Engineer: The site on TsaE, a tRNA threonylcarbamoyladenosine biosynthesis protein from Planctomycetota, features a loop phenylalanine that our 85-residue minibinder surrounds with side chains.

The target is: MTTPPFGQPVAQFDAVDLPKLTQLAEAIVAHLPASCVIGLVGTLGAGKTTFVQAIARAADIDSDAVTSPTFTLLQTHQGQINLHHLDAYRVADEDEFTELGVDELFEDTEAWTLVEWADRMPRVMPPETLWICMTIADDDQQRNIGLFCDDAMIQRGVDAVVRAMDAAK

The starting binder is: MSAEEFFEELKFLVERDGPEGADYFLRQFVEEFGDRELLAEIFEMVREDEEIRERIEEFKEEFAEYLREHYPEVYEIFRRFFLDQ

The two are predicted to dock like this:
Amino acid sequence: MTTPPFGQPVAQFDAVDLPKLTQLAEAIVAHLPASCVIGLVGTLGAGKTTFVQAIARAADIDSDAVTSPTFTLLQTHQGQINLHHLDAYRVADEDEFTELGVDELFEDTEAWTLVEWADRMPRVMPPETLWICMTIADDDQQRNIGLFCDDAMIQRGVDAVVRAMDAAK
Amino acid sequence: MSAEEFFEELKFLVERDGPEGADYFLRQFVEEFGDRELLAEIFEMVREDEEIRERIEEFKEEFAEYLREHYPEVYEIFRRFFLDQ
Repeated sequence: MTTPPFGQPVAQFDAVDLPKLTQLAEAIVAHLPASCVIGLVGTLGAGKTTFVQAIARAADIDSDAVTSPTFTLLQTHQGQINLHHLDAYRVADEDEFTELGVDELFEDTEAWTLVEWADRMPRVMPPETLWICMTIADDDQQRNIGLFCDDAMIQRGVDAVVRAMDAAK
Repeated sequence: MSAEEFFEELKFLVERDGPEGADYFLRQFVEEFGDRELLAEIFEMVREDEEIRERIEEFKEEFAEYLREHYPEVYEIFRRFFLDQ
């Protein structure tokens, strides 16, 4: 069973506004492996799709084309990296998600796979998933963002992201 | 997806998640399709289905206020089907 994003985050970014979110997305694209699975967790309005758009923009994908594929379940975008974008919100059970062939997407060595509402399908997500948990901060224009992972290679990438974000201060 | 398929999805999400399900459906429908005529067809089916209509009655005033503030084009359609009667 894939561990949900509970316990201690491996990195935490508080009071994140839109410029800082852009910086974080750029650091993530620059420092995580060429193939990556990211699970986005947060309530309605927490900014999950905005973050996917920021990541897409950092990867030279037209972010205006990036909308959550709630009804189609999957969209693929091409840029400096290929990006598979999924939304698990309306999926009734994990078998439906598996029937889409998401296991093959997770194994795609040429792409990143970003799953919104990934905590609805925890048993489907691979153990190397980078979990990103977004909550609305006291200022509703800002977010608190926690990163969680159990994989050593992803952890090294996250450590580099933290260093990059600290250097930008 | 047909209007009937969208209607069944909306009904499922409202049954499961209440007003949050309705909100998510509408946000994503507008983002993915932005089809006002199709949305009106979906809302007609909602109005004619007693079970889902009664569920929406429980939260419609607060939900309408939310829509008016954040999604005025959706609000105008929602108002015609659920408030101006």

Analyst: That is the target's Phe71. The binder's first two helices cover it and reach across to the target's Tyr89 and Arg90. Every structure and outcome here is computed, and nothing is measured.

Engineer: With the starting binder as the current lead, what does Arg16→His + Tyr24→Phe + Gln28→Leu do?

Analyst: The modelled interface deteriorates. Originally, binder Arg16 hydrogen-bonds to the target's Tyr89 backbone, Tyr24 to target Asp87 and Trp117, and Gln28 to target Thr70. Phenylalanine and leucine lack the necessary polar groups, but the mutant has no reliable placement, so its contacts are unknown.

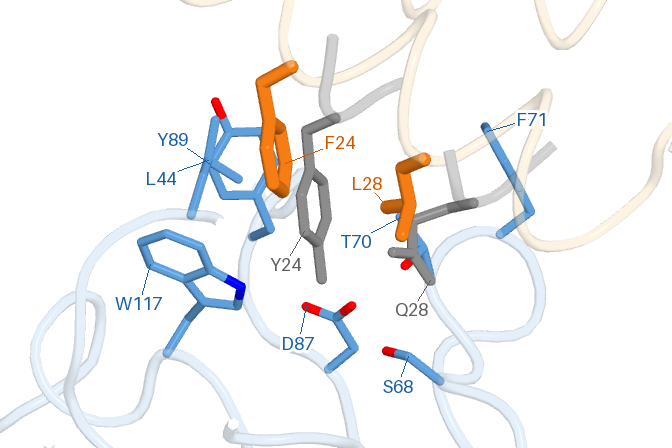
Tyr24→Phe + Gln28→Leu on the earlier pose, with old side chains gray, new ones orange, and target residues, including Thr70, Asp87 and Trp117, blue. In every panel, a dashed line is a polar contact in that particular model; the description keeps to bonds found in a majority of the models.

Engineer: And Leu13→Ile + Arg16→Glu + Glu32→Ala?

Analyst: It also deteriorates, leaving the binder's position uncertain. In the current lead, Leu13 rests against target Tyr89 and Arg90, while Glu32 hydrogen-bonds to the target backbone at Thr70 and Phe71. Alanine cannot make those bonds, though any of these substitutions could be responsible.

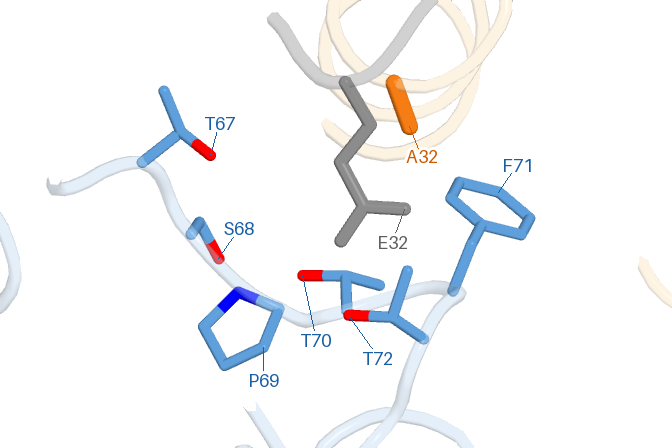
Glu32→Ala beside the target loop from Thr67 to Thr72.

Engineer: What about Arg27→His alone, in helix 2?

Analyst: The modelled interface deteriorates, with no dependable docking. Binder Arg27 has no consistent target contact to lose, so the contacts do not explain this.

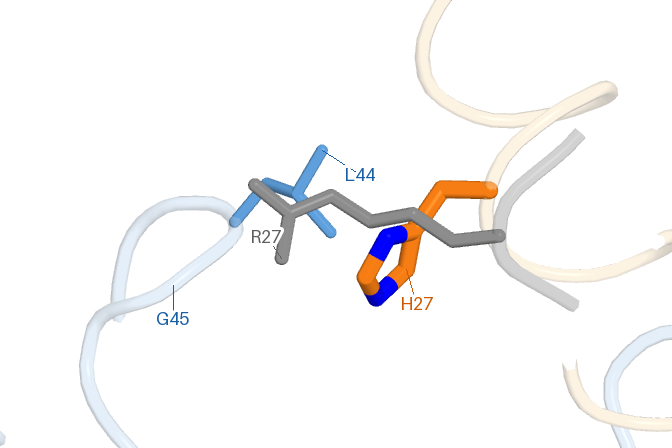
Arg27→His near target Leu44 and Gly45.

Engineer: How does Phe12→Asn + Phe25→Met + Glu32→Lys fare?

Analyst: It brings a deterioration and no clear pose. The binder's Phe12 and Phe25 normally lie against target Ala92 and Phe71, respectively. Losing those rings may matter, as may putting a positive charge where glutamate accepts backbone hydrogen bonds.

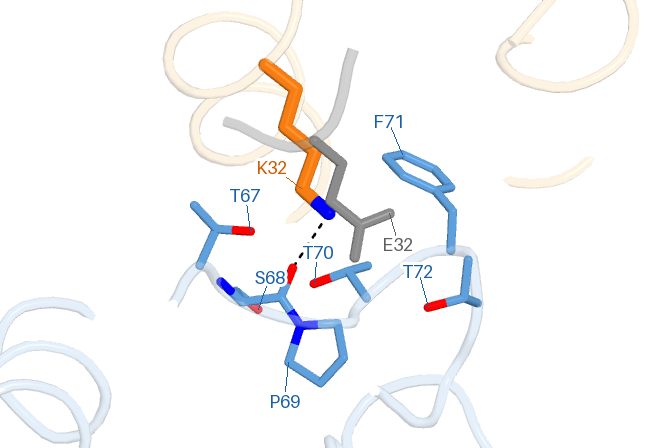
Glu32→Lys with target Pro69, Thr70 and Phe71.

Engineer: What happens with Arg16→Pro, in helix 1?

Analyst: The interface deteriorates in the model, and new contacts cannot be assigned. Proline cannot reproduce arginine's hydrogen bond to the target's Tyr89 backbone, and it may also distort the helix.

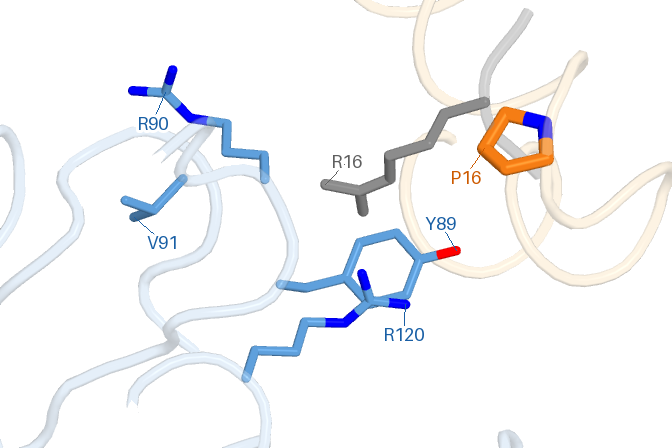
Arg16→Pro laid onto the earlier pose, near target Tyr89 and Arg120.

Engineer: And Leu13→Gln, in the same helix?

Analyst: Here the modelled interface deteriorates, and the docking becomes doubtful. Leucine offers a nonpolar surface to target Tyr89 and Arg90, and a polar amide probably suits that spot less well.

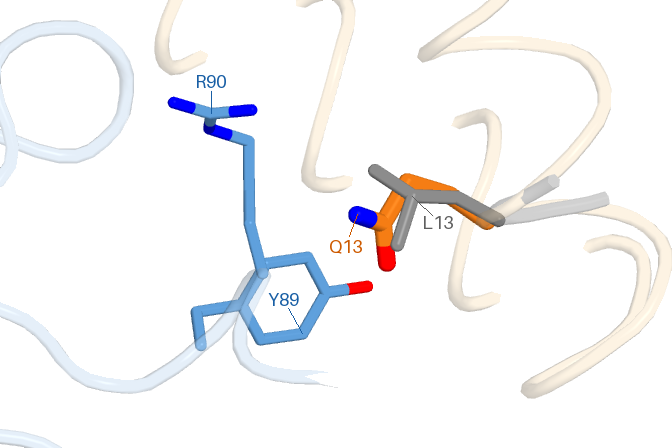
Leu13→Gln beside target Tyr89 and Arg90.

Engineer: What comes of Arg16→Leu + Arg27→Gln + Gln28→Met?

Analyst: A deterioration, without a trustworthy pose. Nonpolar side chains at binder positions 16 and 28 would forfeit the hydrogen bonds to target Tyr89 and Thr70, but the effects cannot be separated.

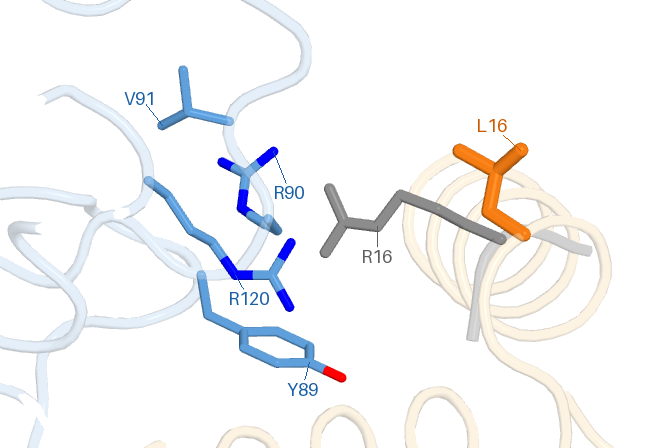
Arg16→Leu overlaid on the earlier pose, near target Tyr89 and Arg120.

Engineer: What does Tyr24→Ile do by itself?

Analyst: The modelled interface deteriorates, and the mutant finds no definite position. From helix 2, the tyrosine nestles among target Leu44, Thr70, Tyr89 and Trp117, hydrogen-bonding to Asp87 and Trp117. Isoleucine has neither its reach nor its hydroxyl, which plausibly explains the loss.

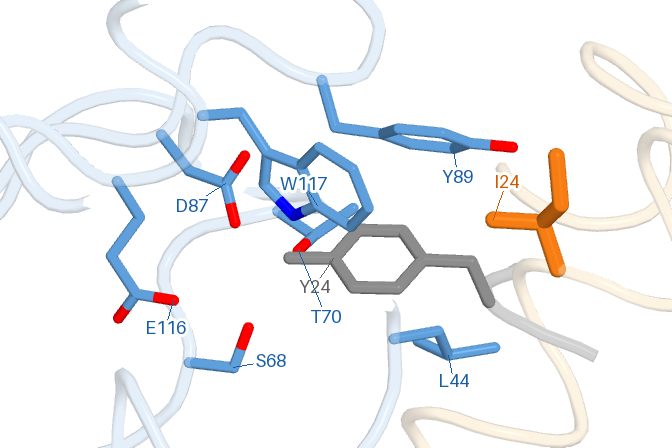
Tyr24→Ile among target Leu44, Asp87, Tyr89 and Trp117.

Engineer: How about Arg27→Ser + Gln28→Ser + Glu32→Gln?

Analyst: With these, the interface deteriorates and its geometry is unresolved. Serine may be too short to reach target Thr70, and neutral glutamine may hold that loop's backbone less well than glutamate. Neither idea is tested alone.

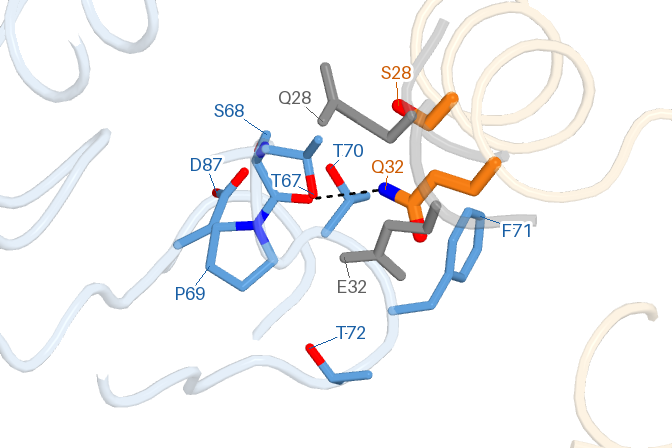
Glu32→Gln + Gln28→Ser near target Ser68, Thr70 and Phe71.

Engineer: And Phe12→Glu + Glu20→Leu + Tyr24→Phe?

Analyst: The modelled interface deteriorates, with no credible placement. Binder Glu20 only grazes target Leu44 and Tyr89, so likelier causes are the new charge near target Ala92 or the missing tyrosine hydroxyl.

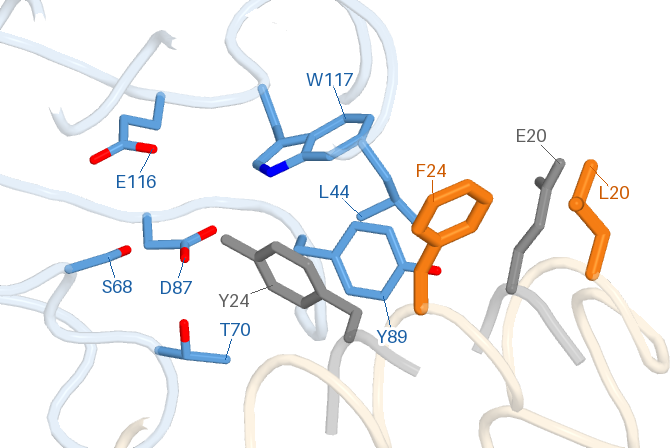
Tyr24→Phe + Glu20→Leu on the earlier pose, with target Leu44, Asp87 and Tyr89.

Engineer: What about Phe29→Ile, in helix 2?

Analyst: Deterioration follows, and the new contacts are uncertain. The original ring presses against target Phe71. Isoleucine is also hydrophobic, so shape or aromatic character probably matters here.

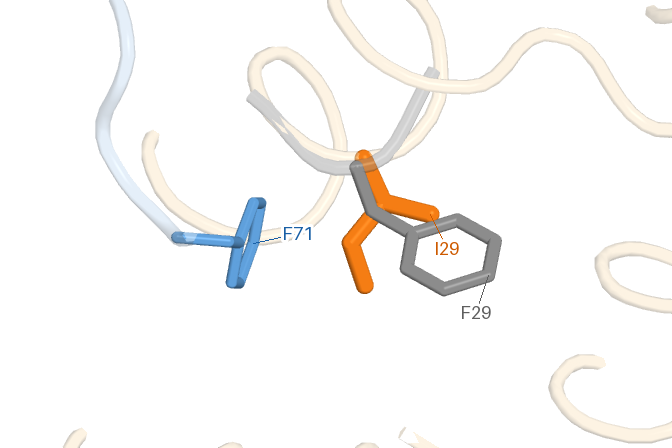
Phe29→Ile beside target Phe71.

Engineer: How does Arg16→Met + Glu20→Pro + Glu32→Ile compare?

Analyst: Its modelled interface deteriorates, and no settled pose emerges. It removes side chains that hydrogen-bond to the target backbone at Tyr89, Thr70 and Phe71, and proline might also disturb helix 2.

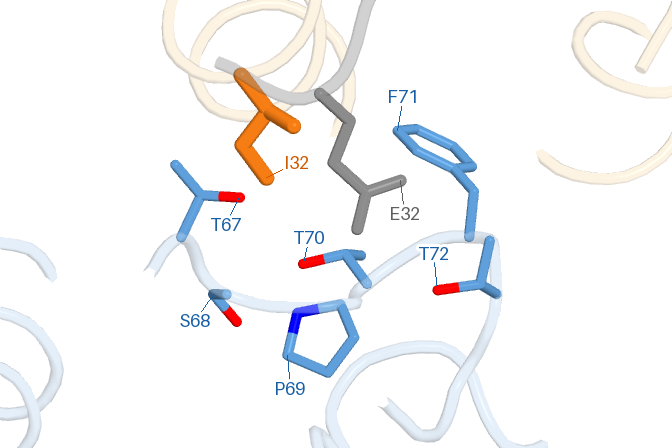
Glu32→Ile superimposed on the earlier pose, beside target Thr70 and Phe71.

Engineer: And Met1→Asp + Tyr24→Lys + Glu32→Met?

Analyst: The interface deteriorates, and the binder cannot be placed reliably. Its Met1 and Glu32 originally touch target Phe71. Changing them may contribute, as may putting a charge in the tyrosine's partly nonpolar niche.

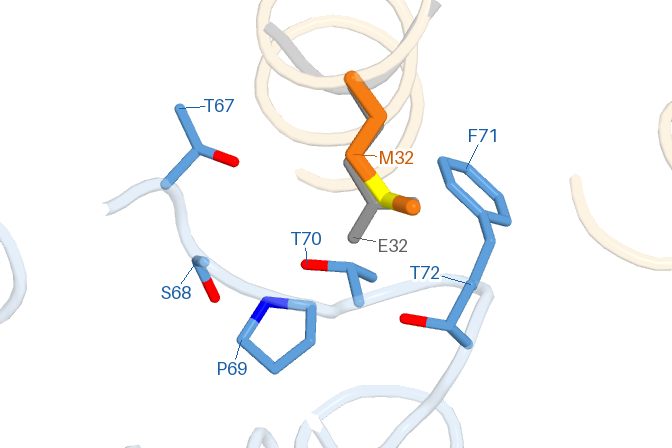
Glu32→Met on the earlier pose, near target Pro69, Thr70 and Phe71.

Engineer: What does Phe12→Tyr + Gln28→Lys + Val74→Glu do?

Analyst: The modelled interface improves greatly, and this mutant becomes the current lead. Binder Tyr12 still meets target Ala92. Binder Lys28 lies against target Ser68 and Thr70, hydrogen-bonding to Ser68 where glutamine bonds to Thr70. Position 74, in binder helix 5, has no lasting contact either way.

Elsewhere, binder Glu32 gains a hydrogen bond to target Thr72, while binder Asp17 loses its salt bridge to target Arg120. A better fit to the Phe71 loop could explain the gain, but no single substitution can take the credit.

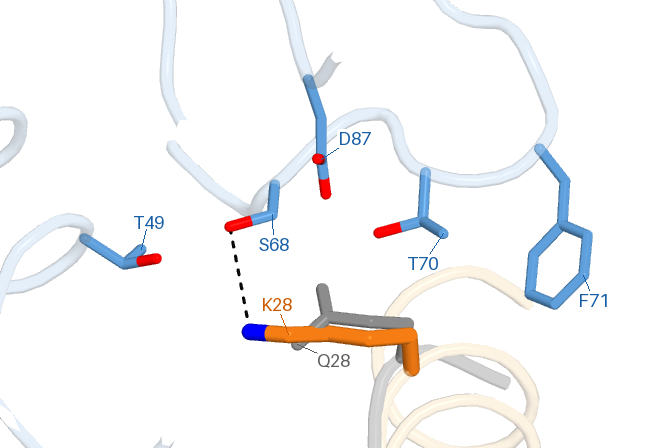
Gln28→Lys with target Thr49, Ser68 and Thr70.

Engineer: From there, what about Arg16→Asp + Gly21→Gln + Tyr24→Leu?

Analyst: The modelled interface deteriorates sharply, leaving no convincing pose. The arginine's backbone bond and the tyrosine's ring and hydroxyl go together. Binder Gly21 just brushes target Tyr89, so glutamine might also crowd it.

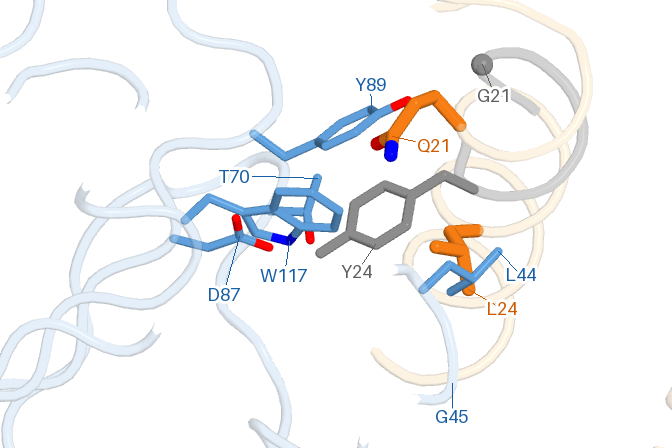
Tyr24→Leu + Gly21→Gln on the earlier pose, among target Leu44, Tyr89 and Trp117.

Engineer: And Glu9→Ile, in helix 1?

Analyst: It improves the modelled interface markedly and joins the current lead. Glutamate forms a salt bridge with target Arg90; isoleucine gives that up but stays against Arg90 and also reaches target Phe71. Extra nonpolar packing apparently outweighs the charge pair, which must compete with water.

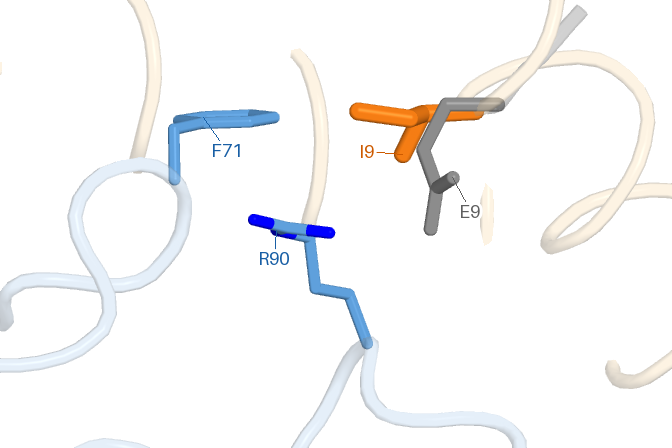
Glu9→Ile with target Phe71 and Arg90.

Engineer: What happens with Asp23→Trp, in helix 2?

Analyst: A large deterioration. Aspartate skims target Leu44, whereas tryptophan makes no persistent contact. Binder Tyr24 loses its packing against target Thr70 and its bond to Asp87, and binder Lys28 loses its bond to target Ser68. The bulky ring may shift how the helix sits.

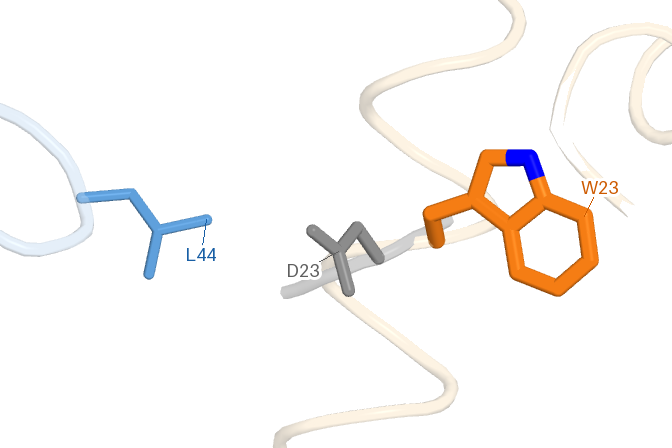
Asp23→Trp near target Leu44.

Engineer: How does Met1→Tyr + Leu13→Asp + Glu20→Trp fare?

Analyst: The modelled interface deteriorates severely, and its arrangement is unclear. Met1 and Glu20 make only glancing contacts in the current lead. Aspartate replacing leucine against target Tyr89 and Arg90 is a plausible cause, echoing Leu13→Gln, though the added rings may contribute.

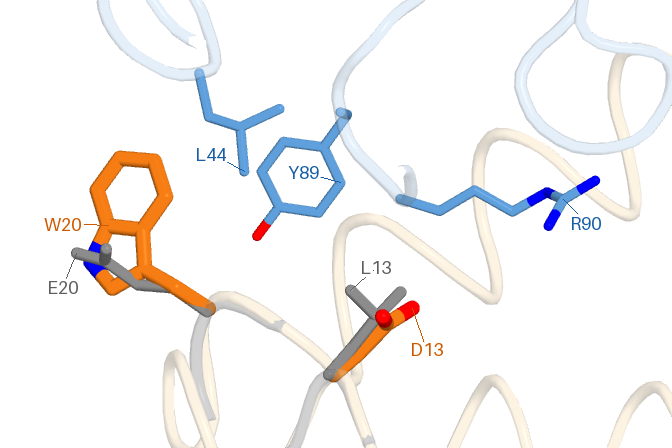
Glu20→Trp + Leu13→Asp on the earlier pose, near target Leu44, Tyr89 and Arg90.

Engineer: Which design is best overall?

Analyst: The one carrying Glu9→Ile + Phe12→Tyr + Gln28→Lys + Val74→Glu. Its interface is predicted with confidence and improves greatly on the start.

Its sequence is: MSAEEFFEILKYLVERDGPEGADYFLRKFVEEFGDRELLAEIFEMVREDEEIRERIEEFKEEFAEYLREHYPEEYEIFRRFFLDQ

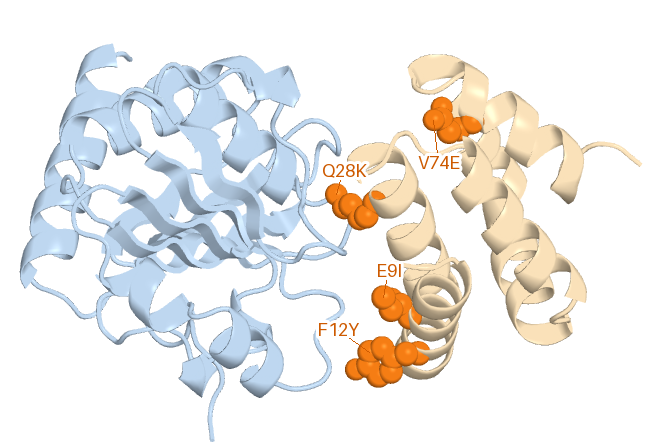
The final complex, with the target pale blue, the binder pale orange, and side chains that differ from the start as orange spheres.

Engineer: So what does this target want from a binder?

Analyst: The predictions favor a nonpolar enclosure for target Phe71, built from binder Phe6, Ile9, Phe25, Phe29 and Phe33, with phenylalanine preferred over isoleucine at 29. Nearby, they favor binder Leu13 against target Tyr89 and Arg90, and Tyr24 bonding to target Asp87 and Trp117. The best model also keeps a ring at binder position 12, against target Ala92.

Polar side chains complete that model. Binder Lys28 bonds to target Thr49 and Ser68, and binder Glu32 to the target backbone from Thr70 to Thr72. Binder Arg16 and Asp17 bond to target Tyr89, despite the arginine's proximity to the like charge of target Arg120.

In the binder, the predictions disfavor polar residues at 13, proline at 16, tryptophan at 23, histidine at 27 and replacing Tyr24. Mutants lacking Glu32 also fare worse, although that evidence comes only from combined substitutions.